A minibinder for ribosomal protein uL10

The target, large ribosomal subunit protein uL10, has the sequence: MERAEKREFVTELNEVFKASGSVVVAHYAGVTVAQMNDFRSKMRAAGGTVKVAKNRLAKIALQGTESEGMTNLFKGQTLIAYSVDPMIAPKVVMDFAKTNDKVVVLGGSMGATTLNAEAVKSLATLPSLDELRAKLLGLLNAPATRVATVVAAPASQLARVFSAYAKKDEAA

The starting binder has the sequence: QDHEEQKKKAVESLKDKYRKLIDEEKEKWVKRMRENGASEEDIEELVRAFEEIAEELDRKFDNFEKALLADDQ

Folding the sequences together gives this model.
């Protein structure tokens, strides 16, 4: 990588650290290309991104960000997973680690808050905002809610009709 | 300590964001049910279901906070 390309990469990664709701750092030594491509695809589908960077460049990119507390995590063969929704990157990384023992979560950040591996695991148990919305929609489509909506609509229409007739008779 | 308090505030901020989303959806659907003539019993059932989700989330956020603070020990 040329010197100018390294500067551009560091600048872009610095902006990623500033814009992300969460960042997860993990070892991936021994992960096959096929496994890594599948992981990248699943992360992209969920709304996150996976990036591999030389540790030195990642450490430089962390300078001046709230995520600077992660600097010491960048040892060995590391990947960086990140997302705007704080729960997405942790969830996808933890799912990957469950099916691939070569993946070891080192920690991460959530804004200015530095996370160890246990905190990342716990954060992954929380629903993303989209998952929460889906769960709430599931309640709204439950039989009780749907039945109440159907019954209320016909009853409301009948009440308006009866009310209109009553007012006509009174005026008359 | 200041670091512990900052972590608690970060968790509380995220918890409030989720609670706000739940409360906004709850209020929207309660209003719609009333406009459609739903009984108070049906509305109370929906409110209870929303409250159960909020309570489950509170427990998960408490577990996350515990994990986050455990490293400061």
């Amino acid at each position: 990588m040329e010197r100018a390309e390294k500067r551009e990469f560091v600048t872009e990664l610095n902006e990623v650290f500033k814009a992300s709701g969460s960042v997860v750092v993990a070892h991936y030594a021994g992960v096959t290309v096929a496994q890594m491509n599948d992981f990248r695809s699943k992360m992209r589908a969920a709304g996150g991104t996976v990036k591999v960077a030389k540790n030195r460049l990642a450490k430089i990119a962390l300078q001046g960000t709230e995520s600077e507390g992660m600097t010491n995590l960048f040892k060995g063969q590391t990947l960086i997973a990140y997302s705007v929704d704080p729960m997405i990157a942790p969830k996808v990384v933890m799912d990957f680690a469950k099916t691939n023992d070569k993946v070891v979560v080192l920690g991460g950040s959530m804004g200015a808050t530095t996370l160890n591996a246990e905190a990342v695991k716990s954060l992954a148990t929380l629903p993303s905002l989209d998952e929460l919305r889906a769960k709430l929609l599931g309640l709204l489509n439950a039989p009780a809610t749907r039945v109440a909506t159907v019954v209320a609509a016909p009853a409301s229409q009948l009440a308006r009709v009866f009310s209109a007739y009553a007012k006509k008779d009174e005026a008359a | 300590q200041d670091h512990e308090e900052q972590k608690k505030k970060a968790v509380e901020s995220l918890k409030d964001k989720y609670r706000k989303l739940i409360d906004e959806e709850k209020e929207k659907w309660v209003k719609r049910m009333r406009e459609n003539g739903a009984s108070e019993e049906d509305i109370e059932e929906l409110v209870r279901a929303f409250e159960e989700i909020a309570e489950e989330l509170d427990r998960k956020f408490d577990n996350f906070e515990k994990a986050l603070l455990a490293d400061d020990q």

The site is a largely hydrophobic surface. It runs from the target's strand residues M110 and T113 to L115, past M87 and the loop at L126 and P127, onto a helix bearing L129, L132, K135, L136, L139 and L140. The 73-residue binder covers it with two helices, the first presenting Y18, L21, I22 and W29, the second F50, I53, L57, F61 and F64. Every residue numbered above 73 belongs to the target. All structures and binding effects described here are computed, and none has been measured.

Each round applies its changes to the parent, the best design so far. The first makes K17Q, L57M and D71N, and predicted affinity is essentially unchanged. Methionine takes over leucine's packing against target P127 and L132, and asparagine keeps aspartate's hydrogen bond to target N116. Position 17 loosens its contact with target L129 at no evident cost.

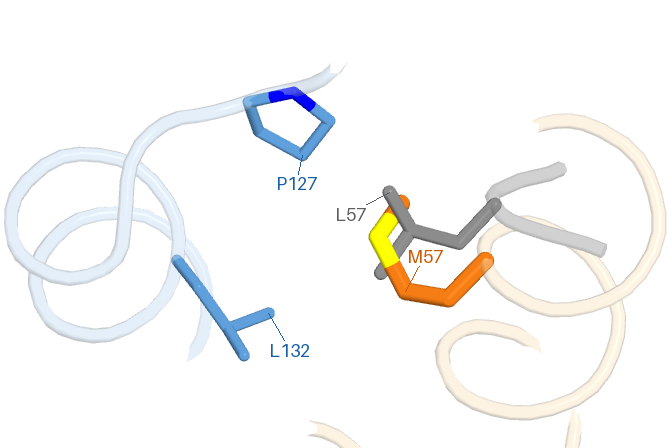
L57M beside target P127 and L132, with the old side chain gray, the new one orange and target residues blue. Here and below, any dashes link polar atoms that lie close in one sampled model; the discussion ignores those that don't recur across predictions.

Round two, with K7Q, N36Q and L57I, is predicted to be harmless. The first two positions lie at the fringe of the interface. Isoleucine at 57 retains target P127 but loses L132, suggesting some latitude in the shape of this hydrophobic residue.

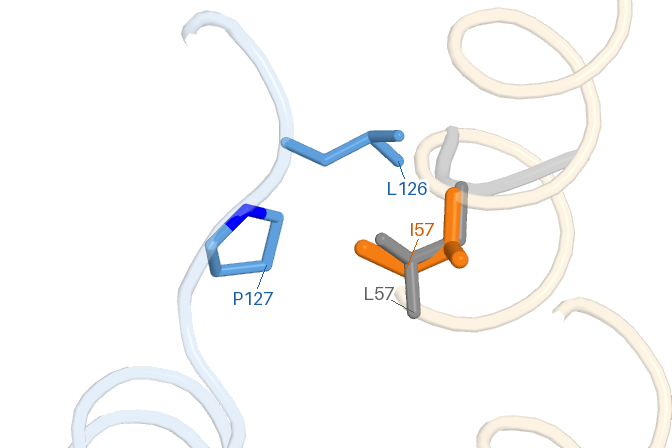
L57I near target L126 and P127, with the old binder laid onto the new pose.

I22V, E45D and F64L come next and are computed to be neutral. Valine still reaches target L132. Leucine at 64 gives up much of the ring's reach, including target M110 and L115, but keeps L123 and the backbone hydrogen bond to S122. The broad aromatic contact appears dispensable.

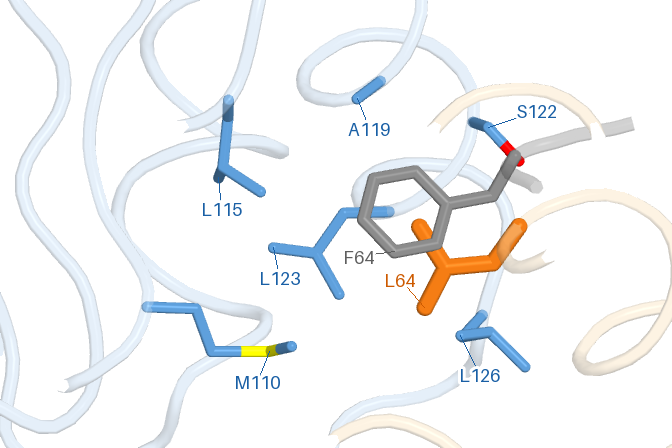
F64L among target M110, L115, A119, S122, L123 and L126.

Round four combines L21Y, K60L and F61Q, and is predicted to weaken binding. Tyrosine adds a hydrogen bond to target R133, and position 60 stays against L126. Glutamine at 61, however, loses the phenylalanine's contact with target M87. A polar amide on this nonpolar patch is a plausible cause, though it is not tested alone.

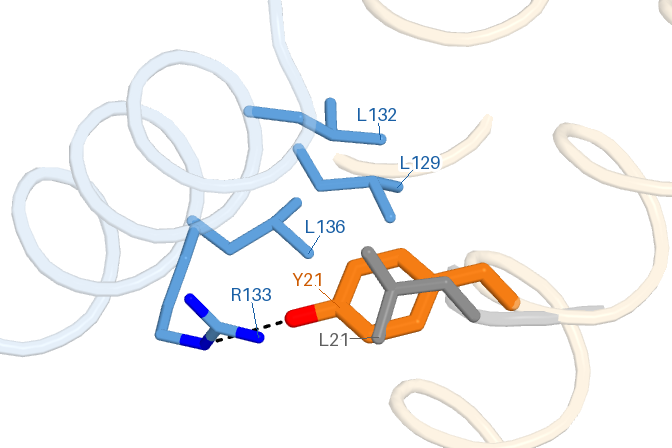
L21Y with target L129, L132, R133 and L136.

With A49D, L57K and L68G, all on the second helix, predicted affinity decreases sharply. Lysine abandons target P127 and L132, where its charge would be poorly accommodated, and glycine has no side chain to replace leucine against T113. Either loss may outweigh the new salt bridge from binder D49 to target R146.

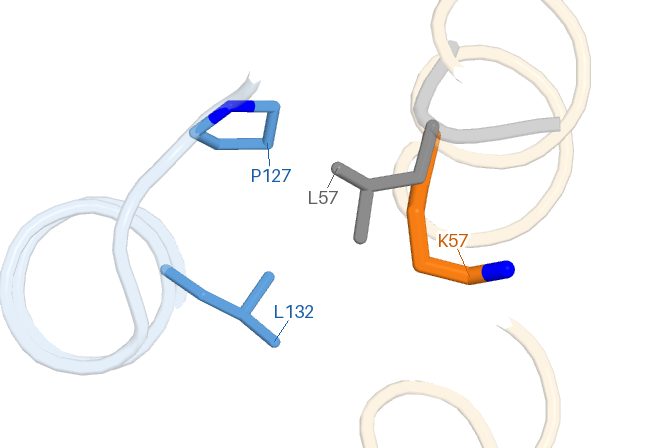
L57K beside target P127 and L132.

Round six introduces Y18M, E45W and A49I, and the design is far less likely to bind, by the model. Methionine keeps the tyrosine's neighbors, target M87, P127, L129 and L132, but lacks the hydroxyl that bonds to the P127 backbone. The binder also shifts, with W45 and I49 meeting target residues farther along the chain, including L158 and V151. Both the missing bond and the displacement may contribute.

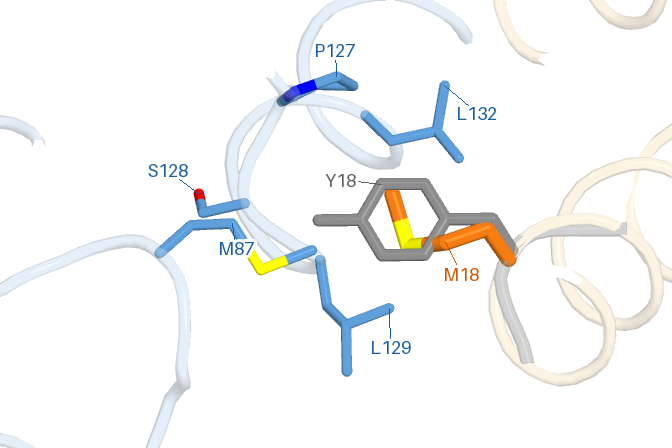
Y18M among target M87, P127, L129 and L132, with the old binder superposed on the new pose.

E35S, I53D and F64M, in round seven, are computed to be strongly unfavorable. In the parent, I53 lies against target K135, L136 and L139; aspartate exchanges all that packing for a salt bridge to K135. Since position 35 makes no lasting contact and 64 has already accepted leucine, the charge at 53 is the likeliest cause.

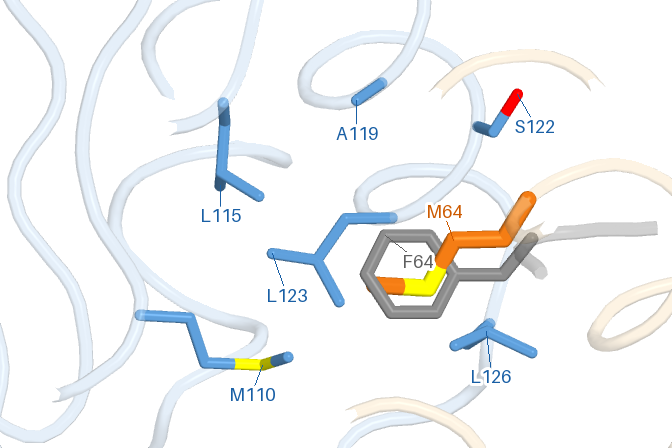
F64M among target M110, L115, A119, S122, L123 and L126.

Round eight makes I22M, E45K and F50Y, leaving predicted binding about level. The longer methionine reaches target L136 as well as L132, while tyrosine keeps L136 and trades L140 for L139. This row of leucines seems to accept several packing arrangements.

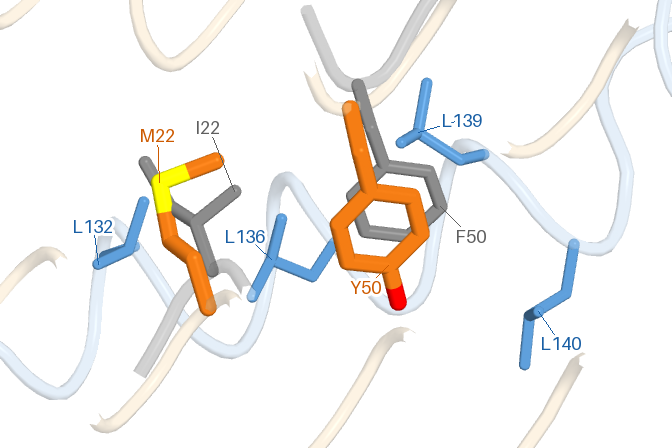
F50Y and I22M along target L132, L136, L139 and L140.

Round nine brings E25D, E56I and F64L, which are predicted to weaken binding greatly. Position 25 still touches target L136, but isoleucine at 56 cannot maintain the salt bridge to K135. The binder moves, and its I53 comes away from target K135 and L136. F64L was tolerated earlier, so suspicion falls on the other changes, especially the loss of the charge pair.

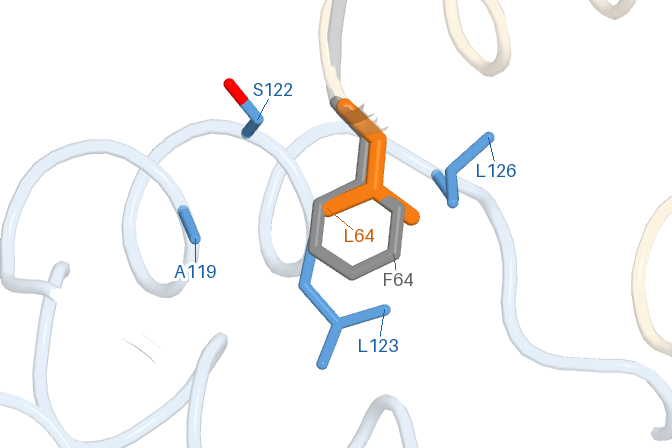
F64L near target A119, S122, L123 and L126, with the old binder overlaid on the new pose.

E35W, F50M and F61W together have little effect on predicted affinity. Position 35 stays clear of the target, and methionine at 50 keeps target L136 while releasing L140. Unlike the earlier glutamine, tryptophan at 61 touches both M87 and L126, consistent with a preference for a large nonpolar ring.

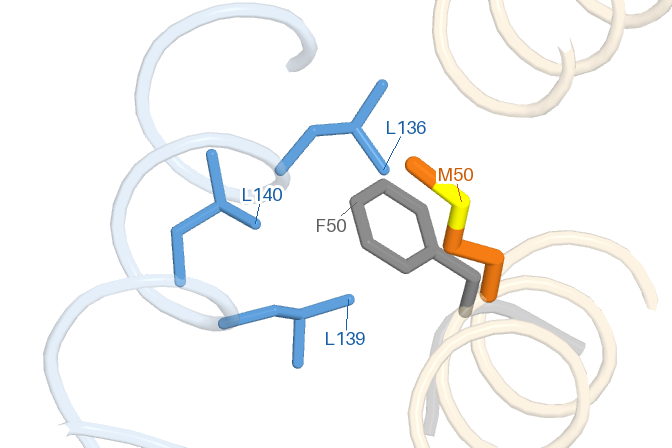
F50M beside target L136, L139 and L140.

Round eleven applies L21I, W29Q and V47I to what is still the starting design, and is predicted to strengthen binding. Glutamine at 29, on the first helix, preserves tryptophan's contact with target L140 and adds a hydrogen bond to the L136 backbone. Isoleucine at 21 stays on target L132, its neighbor I22 gains L136, and position 47 lies outside the interface. The new bond is an attractive explanation, although the changes are not separated. All three carry forward into the new parent.

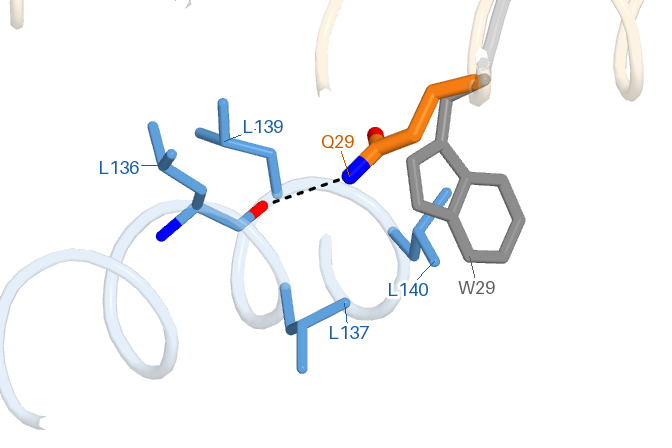
W29Q near target L136, L137, L139 and L140, with the old binder laid onto the new pose.

Round twelve adds A10Q, D58N and D71Q, and predicted affinity increases. Alanine at 10 only grazes the target's strand, whereas glutamine reaches T113 with a hydrogen bond. Near the binder's C-terminus, D71 engages only target N116; the longer glutamine bonds to the backbone of T114 and N116 and rests against L115. Position 58 has no stable contact, so the two glutamines probably account for the gain. This design becomes the parent.

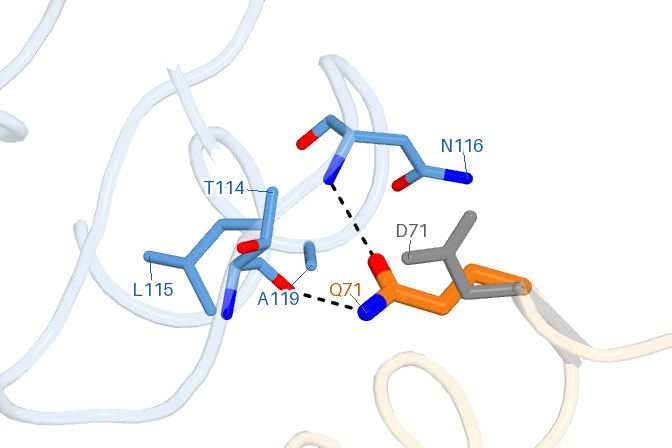
D71Q with target T114, L115, N116 and A119.

K7T, E45W and Q71H follow, and are predicted to be harmful. Histidine remains against target N116 but loses the backbone hydrogen bonds, and the shorter threonine scarcely reaches T113. Tryptophan at 45 only brushes target R146. A looser hold on the strand probably explains the result.

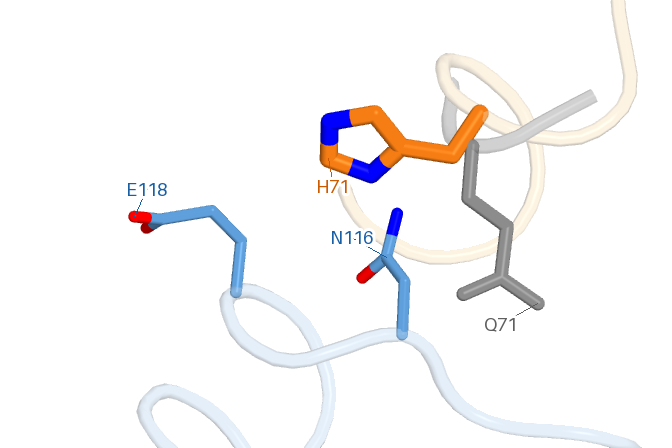
Q71H near target N116 and E118, with the old binder superposed on the new pose.

Round fourteen, with K17L, D23Q and F50H, is computed to be about neutral. Position 17 again draws back from target L129, and 23 is away from the interface. Histidine at 50 keeps target L139 but loses L136, which other binder residues still cover, perhaps explaining the tolerance.

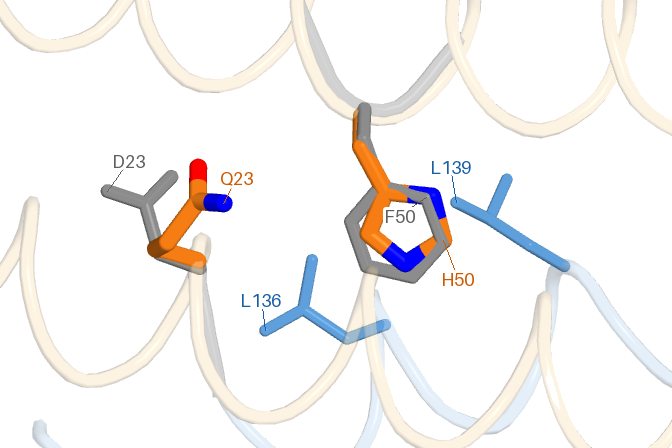
F50H and D23Q with target L136 and L139, the old binder overlaid on the new pose.

After I22V, E45A and F64V, the design is about as likely to bind as the parent, by the model. Valine at 22 preserves the contacts with target L132 and L136. Valine at 64 sheds target M110, L115 and A119 but retains L123 and the hydrogen bond to S122, which is a backbone interaction and needs no ring.

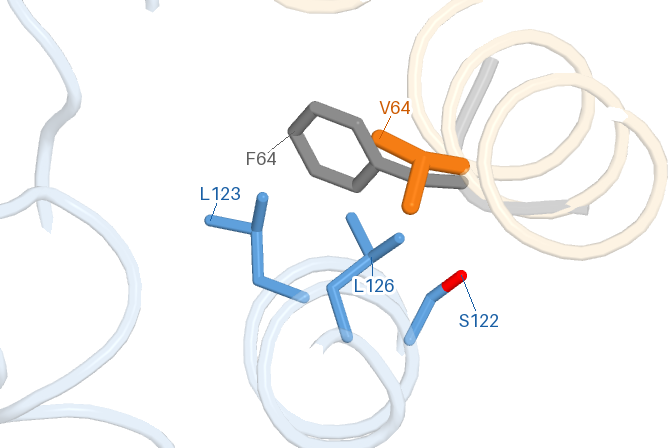
F64V near target S122, L123 and L126, with the old binder laid onto the new pose.

Round sixteen makes K7S, Y18I and Q71I, and predicted affinity decreases steeply. Isoleucine at 18 retains only target L132, losing M87, L129 and both the packing and the hydrogen bond at P127. Isoleucine at 71 no longer holds the target. Serine's new hydrogen bonds to target A112 and T113 apparently cannot compensate.

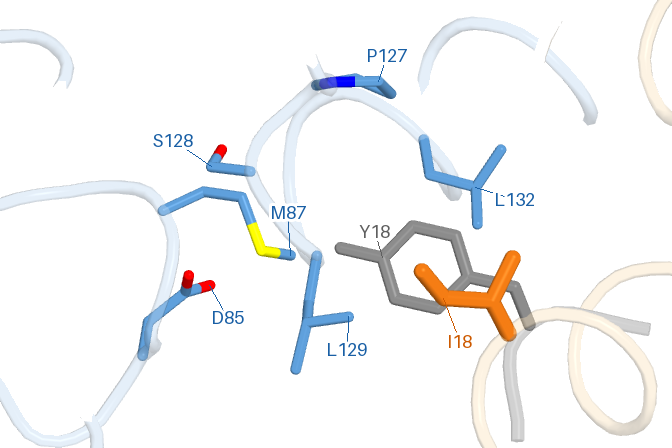
Y18I among target M87, P127, S128, L129 and L132.

I22Y, I53L and F61H, in round seventeen, are computed to be unfavorable. Each gives up a hydrophobic partner on the target: tyrosine loses L132, leucine L139 and histidine M87. The salt bridge from binder E56 to target K135 also disappears, so the cost cannot be assigned to one change.

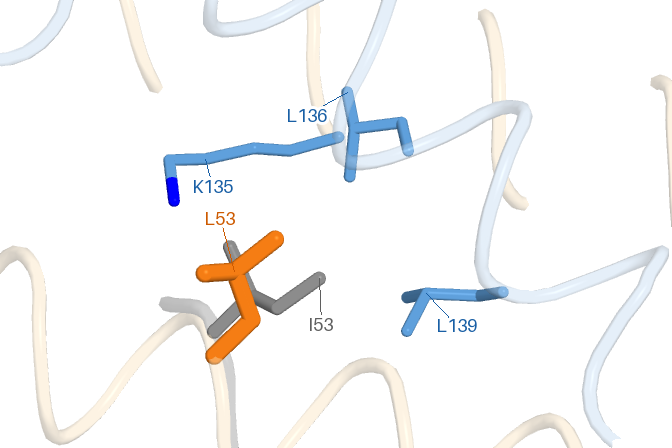
I53L beside target K135, L136 and L139, with the old binder superposed on the new pose.

The best design is that of round twelve, carrying A10Q, L21I, W29Q, V47I, D58N and D71Q. It is predicted to bind better than the start, and its interface is modelled with confidence.

Its sequence is: QDHEEQKKKQVESLKDKYRKIIDEEKEKQVKRMRENGASEEDIEELIRAFEEIAEELNRKFDNFEKALLAQDQ

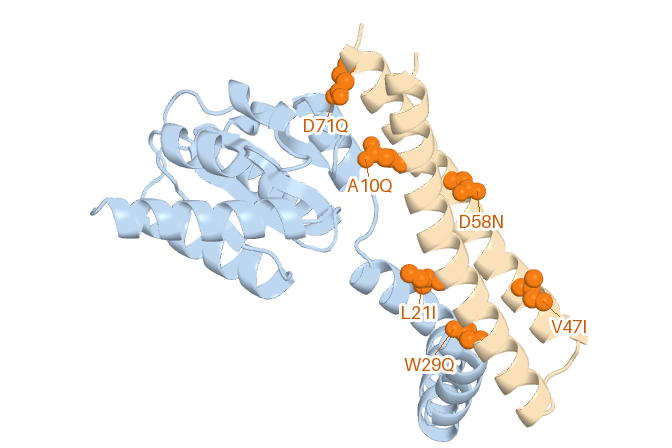
The final complex, with the target pale blue, the binder pale orange and side chains that differ from the start as orange spheres.

Against this target, the predictions favor a hydrophobic center with hydrogen bonds at both ends, although each preference is inferred from changes made in groups. At the center they favor a binder with tyrosine at 18 to pack against and bond to target P127, isoleucine at 53 against the leucine-rich helix, a nonpolar residue at 57, and phenylalanine or tryptophan at 61 spanning target M87 and L126. Glutamate at 56 pairs with target K135. At the ends, glutamines at 10, 29 and 71 reach target T113 and the backbone at L136, T114 and N116.

Binder positions 17, 50 and 64 are more permissive, and 22 accepts valine or methionine. The predictions argue against putting charge at 53 or 57, placing a polar residue at 61, or exchanging Y18, E56 or Q71 for a purely hydrophobic side chain, even when new contacts appear elsewhere.